Editing a minibinder against a Rhodovulum DUF6455 domain-containing protein

Target sequence: MSGQSKYDEHTELVEKMAAVLGVDLTEEAMAGNWTPEDMQATVSRCLGCTDPAHCKGWLEDQQEDAAHAPGYCRNKDLLEAMRTRLVSA

Starting binder: GPDDVEDLKKKIEKLMKKPKSSERWKEIFKVMKNASKEVRKELLKQLEDVLNGKDPELMRKITSKGITIEDVKFMIKFLKKLA

Structure prediction before any mutation:
Amino acid sequence: MSGQSKYDEHTELVEKMAAVLGVDLTEEAMAGNWTPEDMQATVSRCLGCTDPAHCKGWLEDQQEDAAHAPGYCRNKDLLEAMRTRLVSA
Amino acid sequence: GPDDVEDLKKKIEKLMKKPKSSERWKEIFKVMKNASKEVRKELLKQLEDVLNGKDPELMRKITSKGITIEDVKFMIKFLKKLA
Repeated sequence: MSGQSKYDEHTELVEKMAAVLGVDLTEEAMAGNWTPEDMQATVSRCLGCTDPAHCKGWLEDQQEDAAHAPGYCRNKDLLEAMRTRLVSA
Repeated sequence: GPDDVEDLKKKIEKLMKKPKSSERWKEIFKVMKNASKEVRKELLKQLEDVLNGKDPELMRKITSKGITIEDVKFMIKFLKKLA
């Protein structure tokens, strides 16, 4: 798998994890809260994930609006903070 | 004319010269949203061709103006959401 293909795969994982937590990253971008630089940093952290297989299975089992990401998710704190701001707004 | 793909691309290029920020992206998304559906579809096709390696000349033109592949991906996500 090329580096670009793996990057794209993890981009999808980041988007799905955000969506499960109730965060639509495209809507956040349109609101001025999310940039390509933010996405690059977030996907780069995701590429360092220790358990992507569990992540994929967990995401398949979830409906939107989960309160917490799995504990191993390197983007857990970021995405949960974004969720918290949206729920509080 | 004033609502064709080249006019939209020129507006986006001008905005891309501004310092990077989320506010700049809001302006870029606004000009894309204000374009006609037909113009947005043509832009989407051109940007997808860039990502798929089908238009190296457009890729060179884009990168010479400081627009990154990540910027292109960002615009594609927005255009798909509007489609």

All structures and binding outcomes described here came from computed predictions, and none was measured.

1. The first candidate combined p.Trp25Leu in the binder's helix 2 with p.Glu70Gln and p.Asp71Leu in helix 5, and came out far behind the starting design, the initial baseline, in the prediction. Trp25 had rested against target Pro36, Glu70 had grazed the same proline, and Asp71 had sat near the like-charged target Glu37. The candidate could not be placed reliably. Losing the broad tryptophan ring may have outweighed any relief of repulsion, but the edits were not separated.

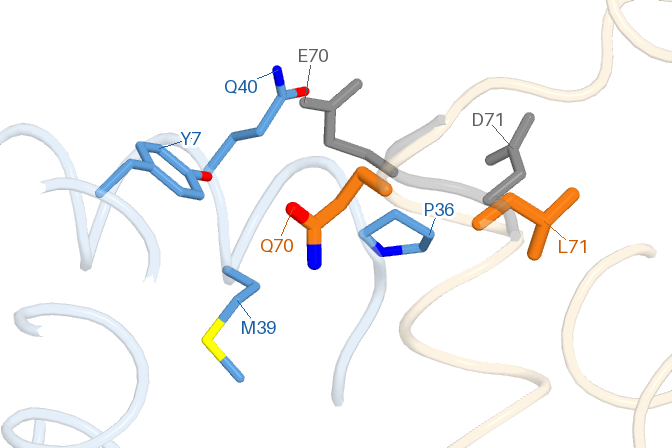
Edits p.Glu70Gln and p.Asp71Leu, laid onto the baseline pose near target Tyr7, Pro36, Met39 and Gln40, with old side chains gray, new ones orange and target residues blue. Each close-up shows one of several predicted models, with close polar atoms joined by dashes; some don't hold up in repeat predictions, and the text doesn't count them.

2. With p.Lys20Ser in a loop and p.Lys73Arg and p.Lys81Arg in helix 5, the candidate came out ahead and became the baseline. Arg73 kept the salt bridge to target Asp8 and also lay against Tyr7, plausibly helped by its flat guanidinium group. Arg81 preserved the bridges to target Asp24 and Glu27. Ser20 gave up the lysine's bridge to target Glu37, but neighboring Ser21 now hydrogen-bonded to that glutamate and touched Thr35. No single edit could be credited.

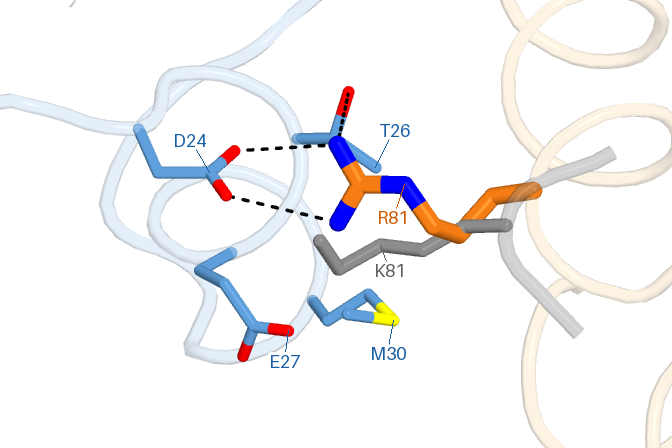
Edit p.Lys81Arg beside target Asp24, Thr26, Glu27 and Met30.

3. A lone edit in helix 2, p.Phe29Ala, put the candidate far ahead in the prediction and was carried forward. The phenylalanine had pressed against target Ala29 and Met30, whereas the alanine touched only Met30. Elsewhere, binder Phe74 reached target Met39, Phe78 reached target Ala29, and Ser22 recovered a hydrogen bond to the backbone of target Gly32 that candidate 2 had lost. The bulky ring had probably kept its neighbors from seating well.

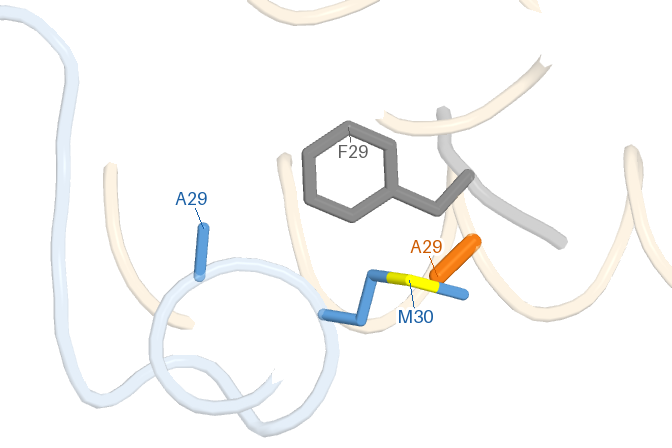
Edit p.Phe29Ala facing target Ala29 and Met30.

4. The combination of p.Lys33Val in helix 2 with p.Phe74Val and p.Leu82Phe in helix 5 came out far behind. In the baseline, Phe74 lay across target Ala29, Trp34, Thr35, Pro36 and Met39, Leu82 touched Met30, and Lys33 just brushed that methionine. No dependable complex emerged. Valine seemed too short to cover the nonpolar patch beneath Phe74, although crowding by the new ring at 82 could also have contributed.

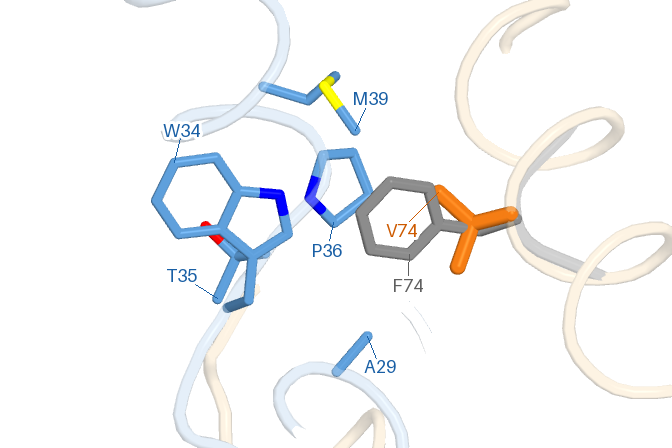
Edit p.Phe74Val, laid onto the baseline pose among target Ala29, Trp34, Thr35, Pro36 and Met39.

5. Reversing a charge in helix 5 with p.Glu70Lys left the prediction about level, and the baseline stood. Like the glutamate, the lysine lay along target Pro36 and Gln40. It also touched Glu37, without forming a salt bridge, while binder Ser21 lost its hydrogen bond to that residue. A seemingly better-matched charge brought no net gain here.

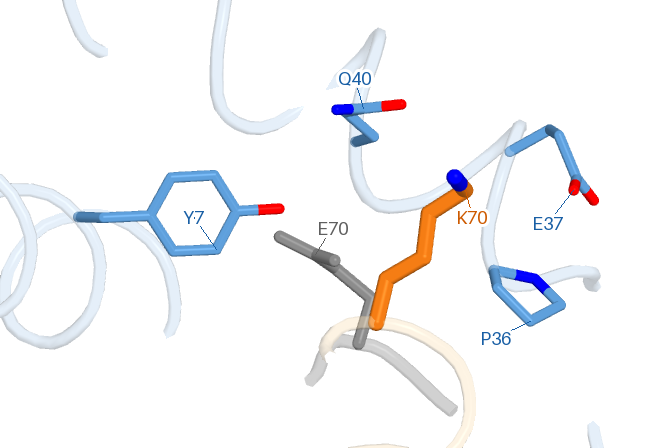
Edit p.Glu70Lys near target Tyr7, Pro36, Glu37 and Gln40.

6. The candidate bearing p.Arg24Lys and p.Lys26Tyr in helix 2 and p.Glu70Asp in helix 5 finished far behind. Arg24 had made no lasting contact, Lys26 had leaned on target Ala31, and Glu70 on Pro36 and Gln40. A rigid tyrosine might have fitted poorly where a flexible lysine had lain, and aspartate offered less reach, but the modelled arrangement was too uncertain to show a cause.

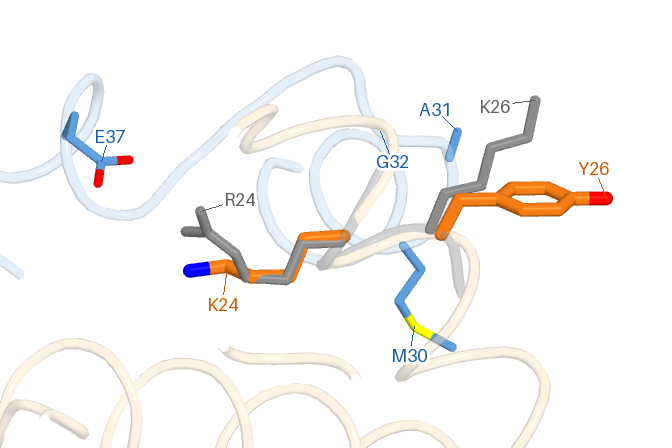
Edits p.Lys26Tyr and p.Arg24Lys, laid onto the baseline pose near target Met30, Ala31, Gly32 and Glu37.

7. Enlarging residues in helices 2 and 5 through p.Ser21Thr, p.Ser22Gln and p.Phe74Trp sent the candidate far behind in the prediction. Thr21 lacked the serine's hydrogen bond to target Glu37, although binder Ser20 supplied one. Gln22 spread over target Gly32, Asn33 and Thr35 but lost the backbone hydrogen bond. Trp74 retained most of the phenylalanine's partners, though not Met39, and binder Arg73 left target Tyr7. The added bulk may have prevented a close fit.

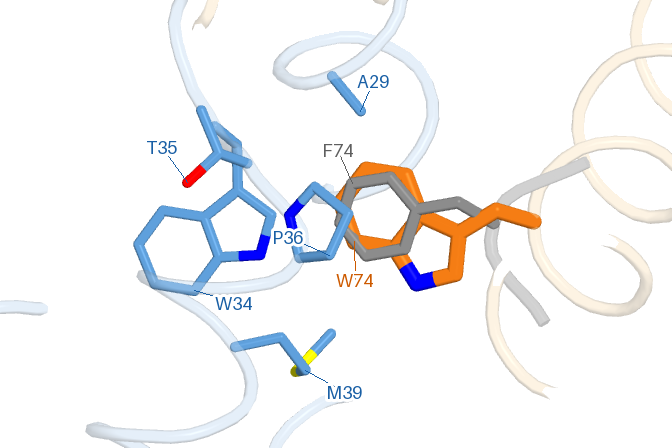
Edit p.Phe74Trp with target Ala29, Trp34, Thr35, Pro36 and Met39.

8. Together, p.Arg73Leu, p.Lys77His and p.Arg81Tyr, all in helix 5, came out behind. Leu73 still touched target Tyr7 but could not bridge to Asp8. His77 exchanged the lysine's salt bridge to target Glu15 for a hydrogen bond to Asp8 and contact with Thr11. Tyr81 stayed on target Thr26 without the bridges to Asp24 and Glu27. Removing so much positive charge opposite an acidic surface was the likeliest cost.

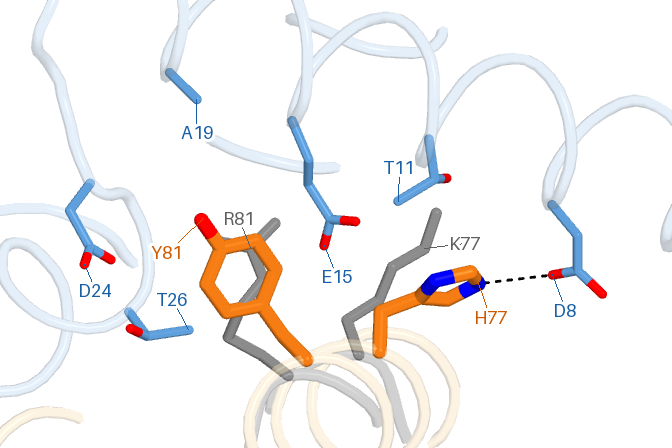
Edits p.Arg81Tyr and p.Lys77His, with the old binder laid onto the new pose, near target Asp8, Thr11, Glu15, Asp24 and Thr26.

9. Also in helix 5, p.Glu70Lys, p.Lys77Phe and p.Phe78Ile moved the candidate ahead in the prediction, making it the new baseline. Phe77 replaced the salt bridge to target Glu15 with broad contact against Thr11, Glu15, Leu25, Trp34 and Met39. Binder Arg81 took over the Glu15 bridge, leaving Asp24, and Arg73 let go of target Asp8. Lys70 now bridged to target Glu37, while Ile78 only skimmed target Ala29 and Met30, where the phenylalanine had rested. Since p.Glu70Lys alone had been neutral, burying a ring at 77 was an attractive explanation, though it was never isolated.

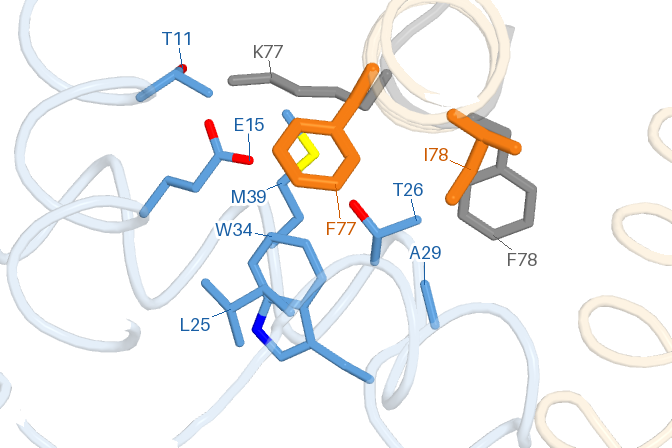
Edits p.Lys77Phe and p.Phe78Ile, with the old binder laid onto the new pose, among target Thr11, Glu15, Leu25, Ala29, Trp34 and Met39.

10. The loop edit p.Lys18Ile made no real difference to the prediction and was not kept. Neither side chain engaged the target consistently, so the added hydrophobic surface apparently had no partner.

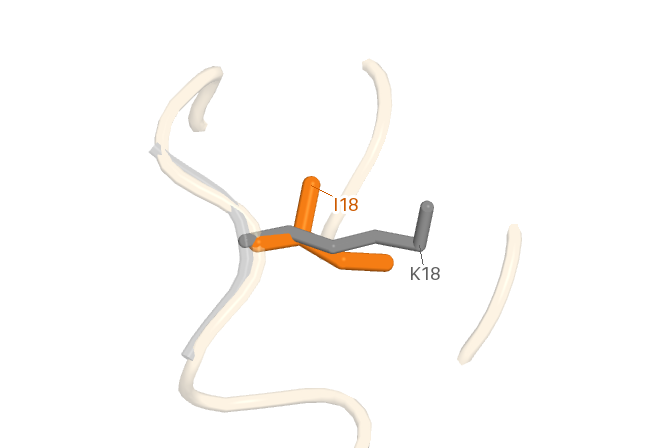
Edit p.Lys18Ile, with no target residue close enough to draw.

11. Making helix 5 more polar with p.Phe74His, p.Phe77Asp and p.Arg81Asn left the candidate far behind. The two phenylalanines had shared target Trp34 and Met39, and Arg81 had paired with Glu15. The prediction no longer settled on a trustworthy complex. Presumably the polar replacements suited the hydrophobic patch poorly, and Asp77 would have brought negative charge close to target Glu15 just as the arginine was removed.

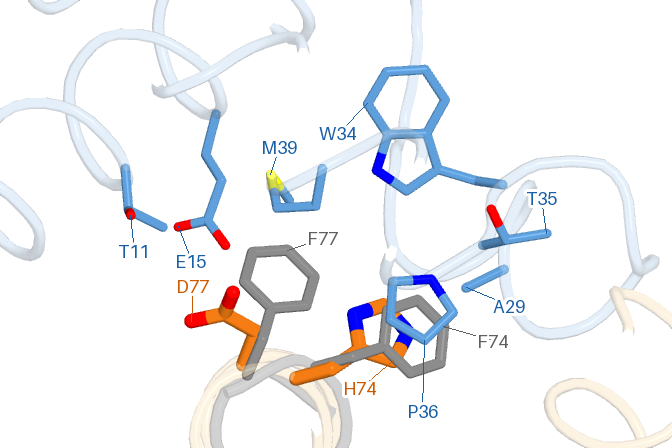
Edits p.Phe74His and p.Phe77Asp with target Thr11, Glu15, Ala29, Trp34, Pro36 and Met39.

12. A candidate with p.Ser21Asn in helix 2 and p.Lys70Phe and p.Asp71Leu in helix 5 came out behind. Asn21 lost the hydrogen bond to target Glu37, and Phe70 covered the same residues as the lysine without its salt bridge. Leu71 removed the like-charge pairing with Glu37 but hardly reached target Pro36. Binder Phe74 also slipped off target Trp34. Leaving Glu37 without either polar partner may have cost more than removing the repulsion gained.

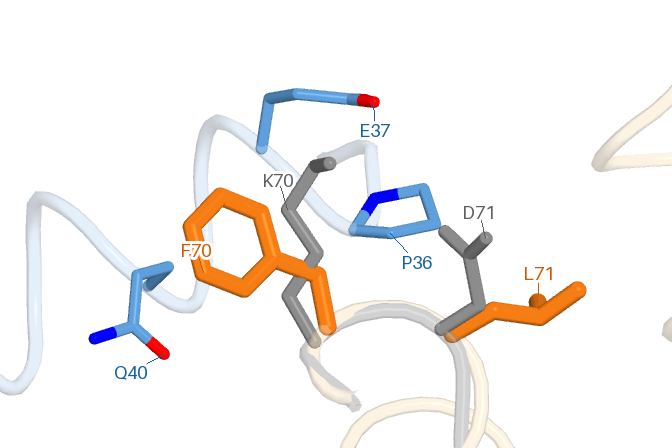
Edits p.Lys70Phe and p.Asp71Leu beside target Pro36, Glu37 and Gln40.

13. The prediction placed p.Ala29Ser in helix 2, combined with p.Lys70Tyr and p.Arg73Lys in helix 5, behind the baseline. Ser29 put a hydroxyl against nonpolar target Ala29 and Met30. Tyr70 lay against target Tyr7 and Gln40, abandoning Pro36 and the Glu37 bridge. Lys73 traded the arginine's hydrogen bond to target Gln4 for a bridge to Asp8. Binder Phe74 lost target Ala29 and Phe77 lost Trp34, suggesting a looser hydrophobic core.

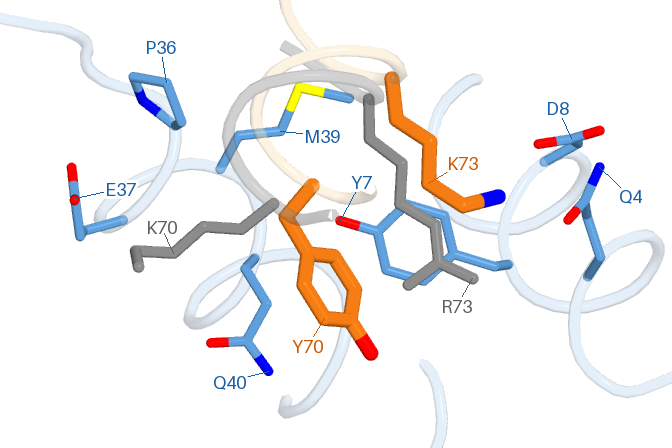
Edits p.Lys70Tyr and p.Arg73Lys near target Gln4, Tyr7, Asp8, Pro36, Glu37 and Gln40.

14. Next, p.Trp25Arg and p.Ala29Val in helix 2, with p.Arg73Ser in helix 5, came out behind. The binder sat differently on the target. Arg25 left the tryptophan's partner, target Pro36, and hydrogen-bonded to the Gly32 backbone. Val29 still touched target Met30, but Ser73 no longer reached Gln4 or Tyr7. Binder Phe77 extended toward target Pro36 as Lys70 withdrew from it. The large side chains at 25 and 73 may have helped fix the binder's orientation.

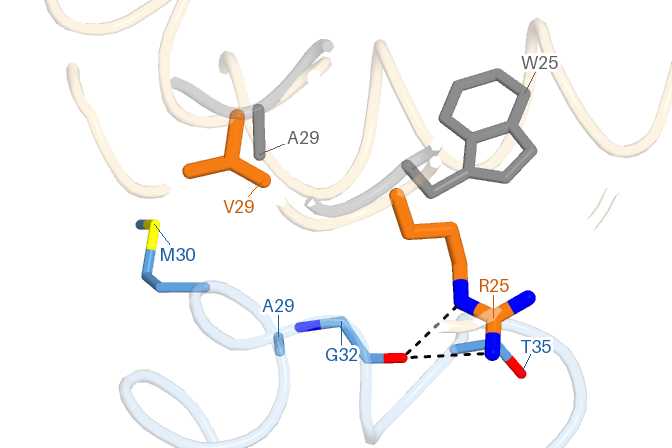
Edits p.Trp25Arg and p.Ala29Val, with the old binder laid onto the new pose, near target Ala29, Met30, Gly32 and Thr35.

15. With p.Ser22Gly and p.Lys33Trp in helix 2 and p.Asp71Glu in helix 5, the candidate roughly tied the baseline, which was retained. Gly22 lost the hydrogen bond to target Gly32, Trp33 touched Met30 as the lysine had, and Glu71 reached Pro36 while remaining near the like-charged Glu37. Binder Ser21 also lost its hydrogen bond. Either these bonds mattered little, or new contacts from Ile78 and Leu82 to target Ala29 and Met30 helped offset them.

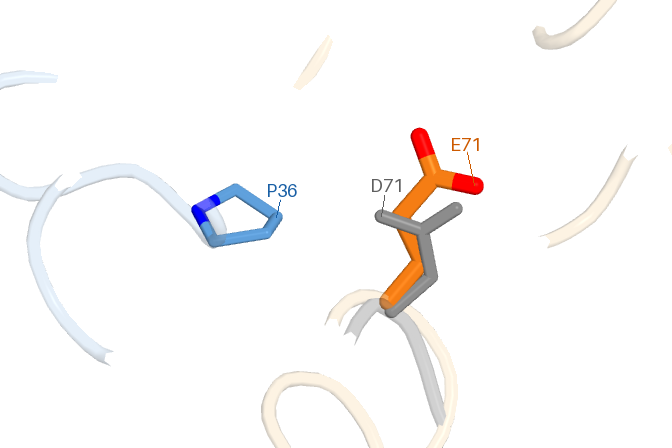
Edit p.Asp71Glu next to target Pro36.

16. In helix 3, p.Asn52Ala came out neither ahead nor behind and was set aside. Both residues stayed clear of the target, consistent with a position outside the binding face.

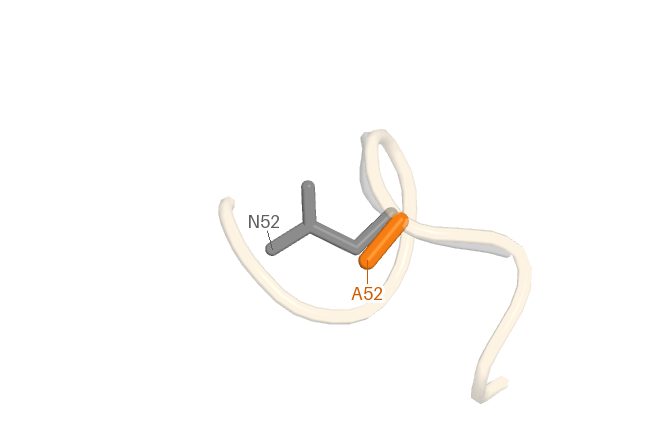
Edit p.Asn52Ala, with no target residue within drawing range.

17. The loop edits p.Asp4Ser and p.Thr68Gly, together with p.Arg81Lys in helix 5, kept the prediction about even, so the baseline remained. Neither loop position held a contact before or after. Lys81 preserved the salt bridge to target Glu15 and touched Thr26, suggesting that either long cationic side chain could serve here.

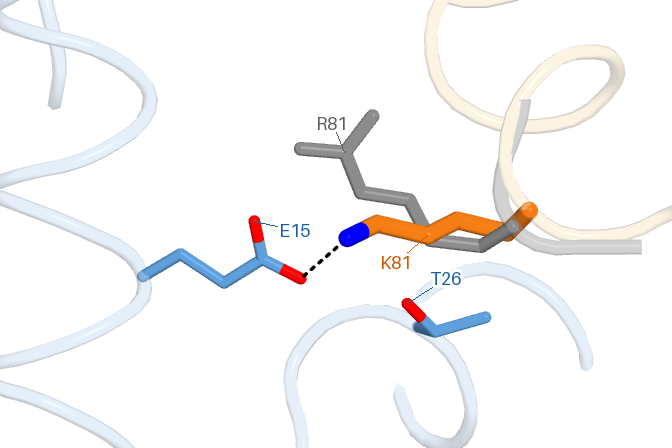
Edit p.Arg81Lys with target Glu15 and Thr26.

18. The helix 5 edits p.Lys70Arg, p.Phe74Ile and p.Phe77Leu fell behind in the prediction. Arg70 maintained the bridge to target Glu37. Ile74 kept most of the ring's contacts but lost target Trp34, and Leu77 touched only Thr26 and Met39, giving up Thr11, Glu15, Leu25 and Trp34. Binder Arg81 switched from target Glu15 to Asp24. Hydrophobicity alone seemed insufficient, as neither aliphatic side chain reached the tryptophan.

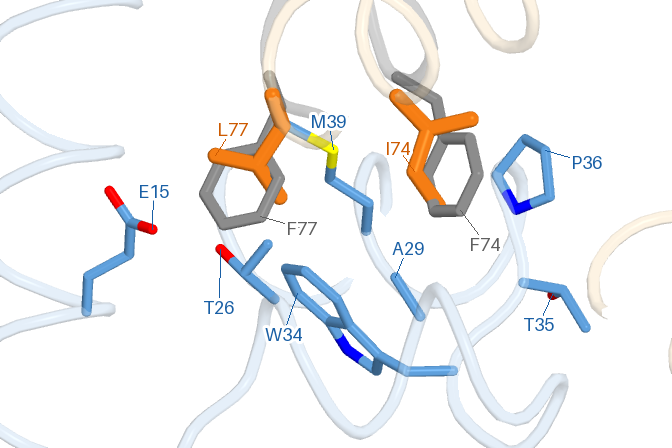
Edits p.Phe74Ile and p.Phe77Leu among target Glu15, Thr26, Ala29, Trp34, Pro36 and Met39.

19. At the binder's C-terminus, p.Ala83Val came out level with the baseline and was not adopted. Neither alanine nor valine made a persistent contact, so the extra bulk probably had nothing to act on.

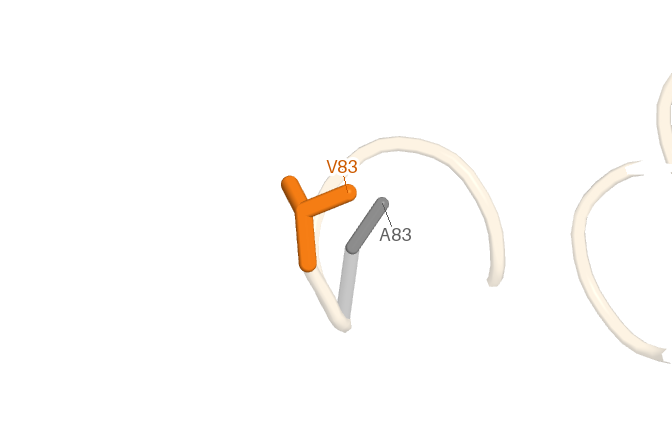
Edit p.Ala83Val, with no target residue near enough to show.

The best design overall was candidate 9, which came out far ahead of the start and had a confidently predicted interface. It carried p.Lys20Ser, p.Phe29Ala, p.Glu70Lys, p.Lys73Arg, p.Lys77Phe, p.Phe78Ile and p.Lys81Arg.

Final binder: GPDDVEDLKKKIEKLMKKPSSSERWKEIAKVMKNASKEVRKELLKQLEDVLNGKDPELMRKITSKGITIKDVRFMIFILKRLA

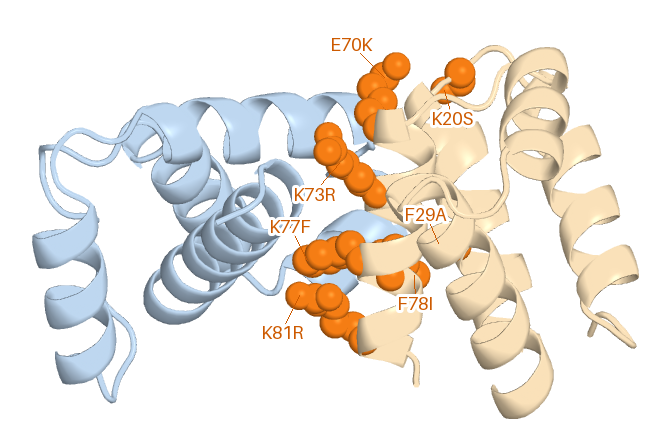
The whole final complex, with the target pale blue, the binder pale orange and side chains that differ from the start as orange spheres.

Against this target, the predictions favored an aromatic center on helix 5, with binder Phe74 and Phe77 covering the patch around target Leu25, Trp34, Pro36 and Met39. On helix 2 they favored Trp25 against target Pro36 and a small nonpolar residue at binder position 29 facing target Met30. Alanine there was the only improvement traced to a single edit. Around the center they favored long, positive side chains: Lys70 by target Glu37, Arg73 by Gln4 and Tyr7, and arginine or lysine at 81 by Glu15.

The predictions argued against a bulky ring at binder position 29 and, less directly because those edits came in groups, against replacing either central phenylalanine or Trp25, enlarging Ser21 and Ser22, or stripping positive charge from the rim. Edits away from the interface brought no predicted gain.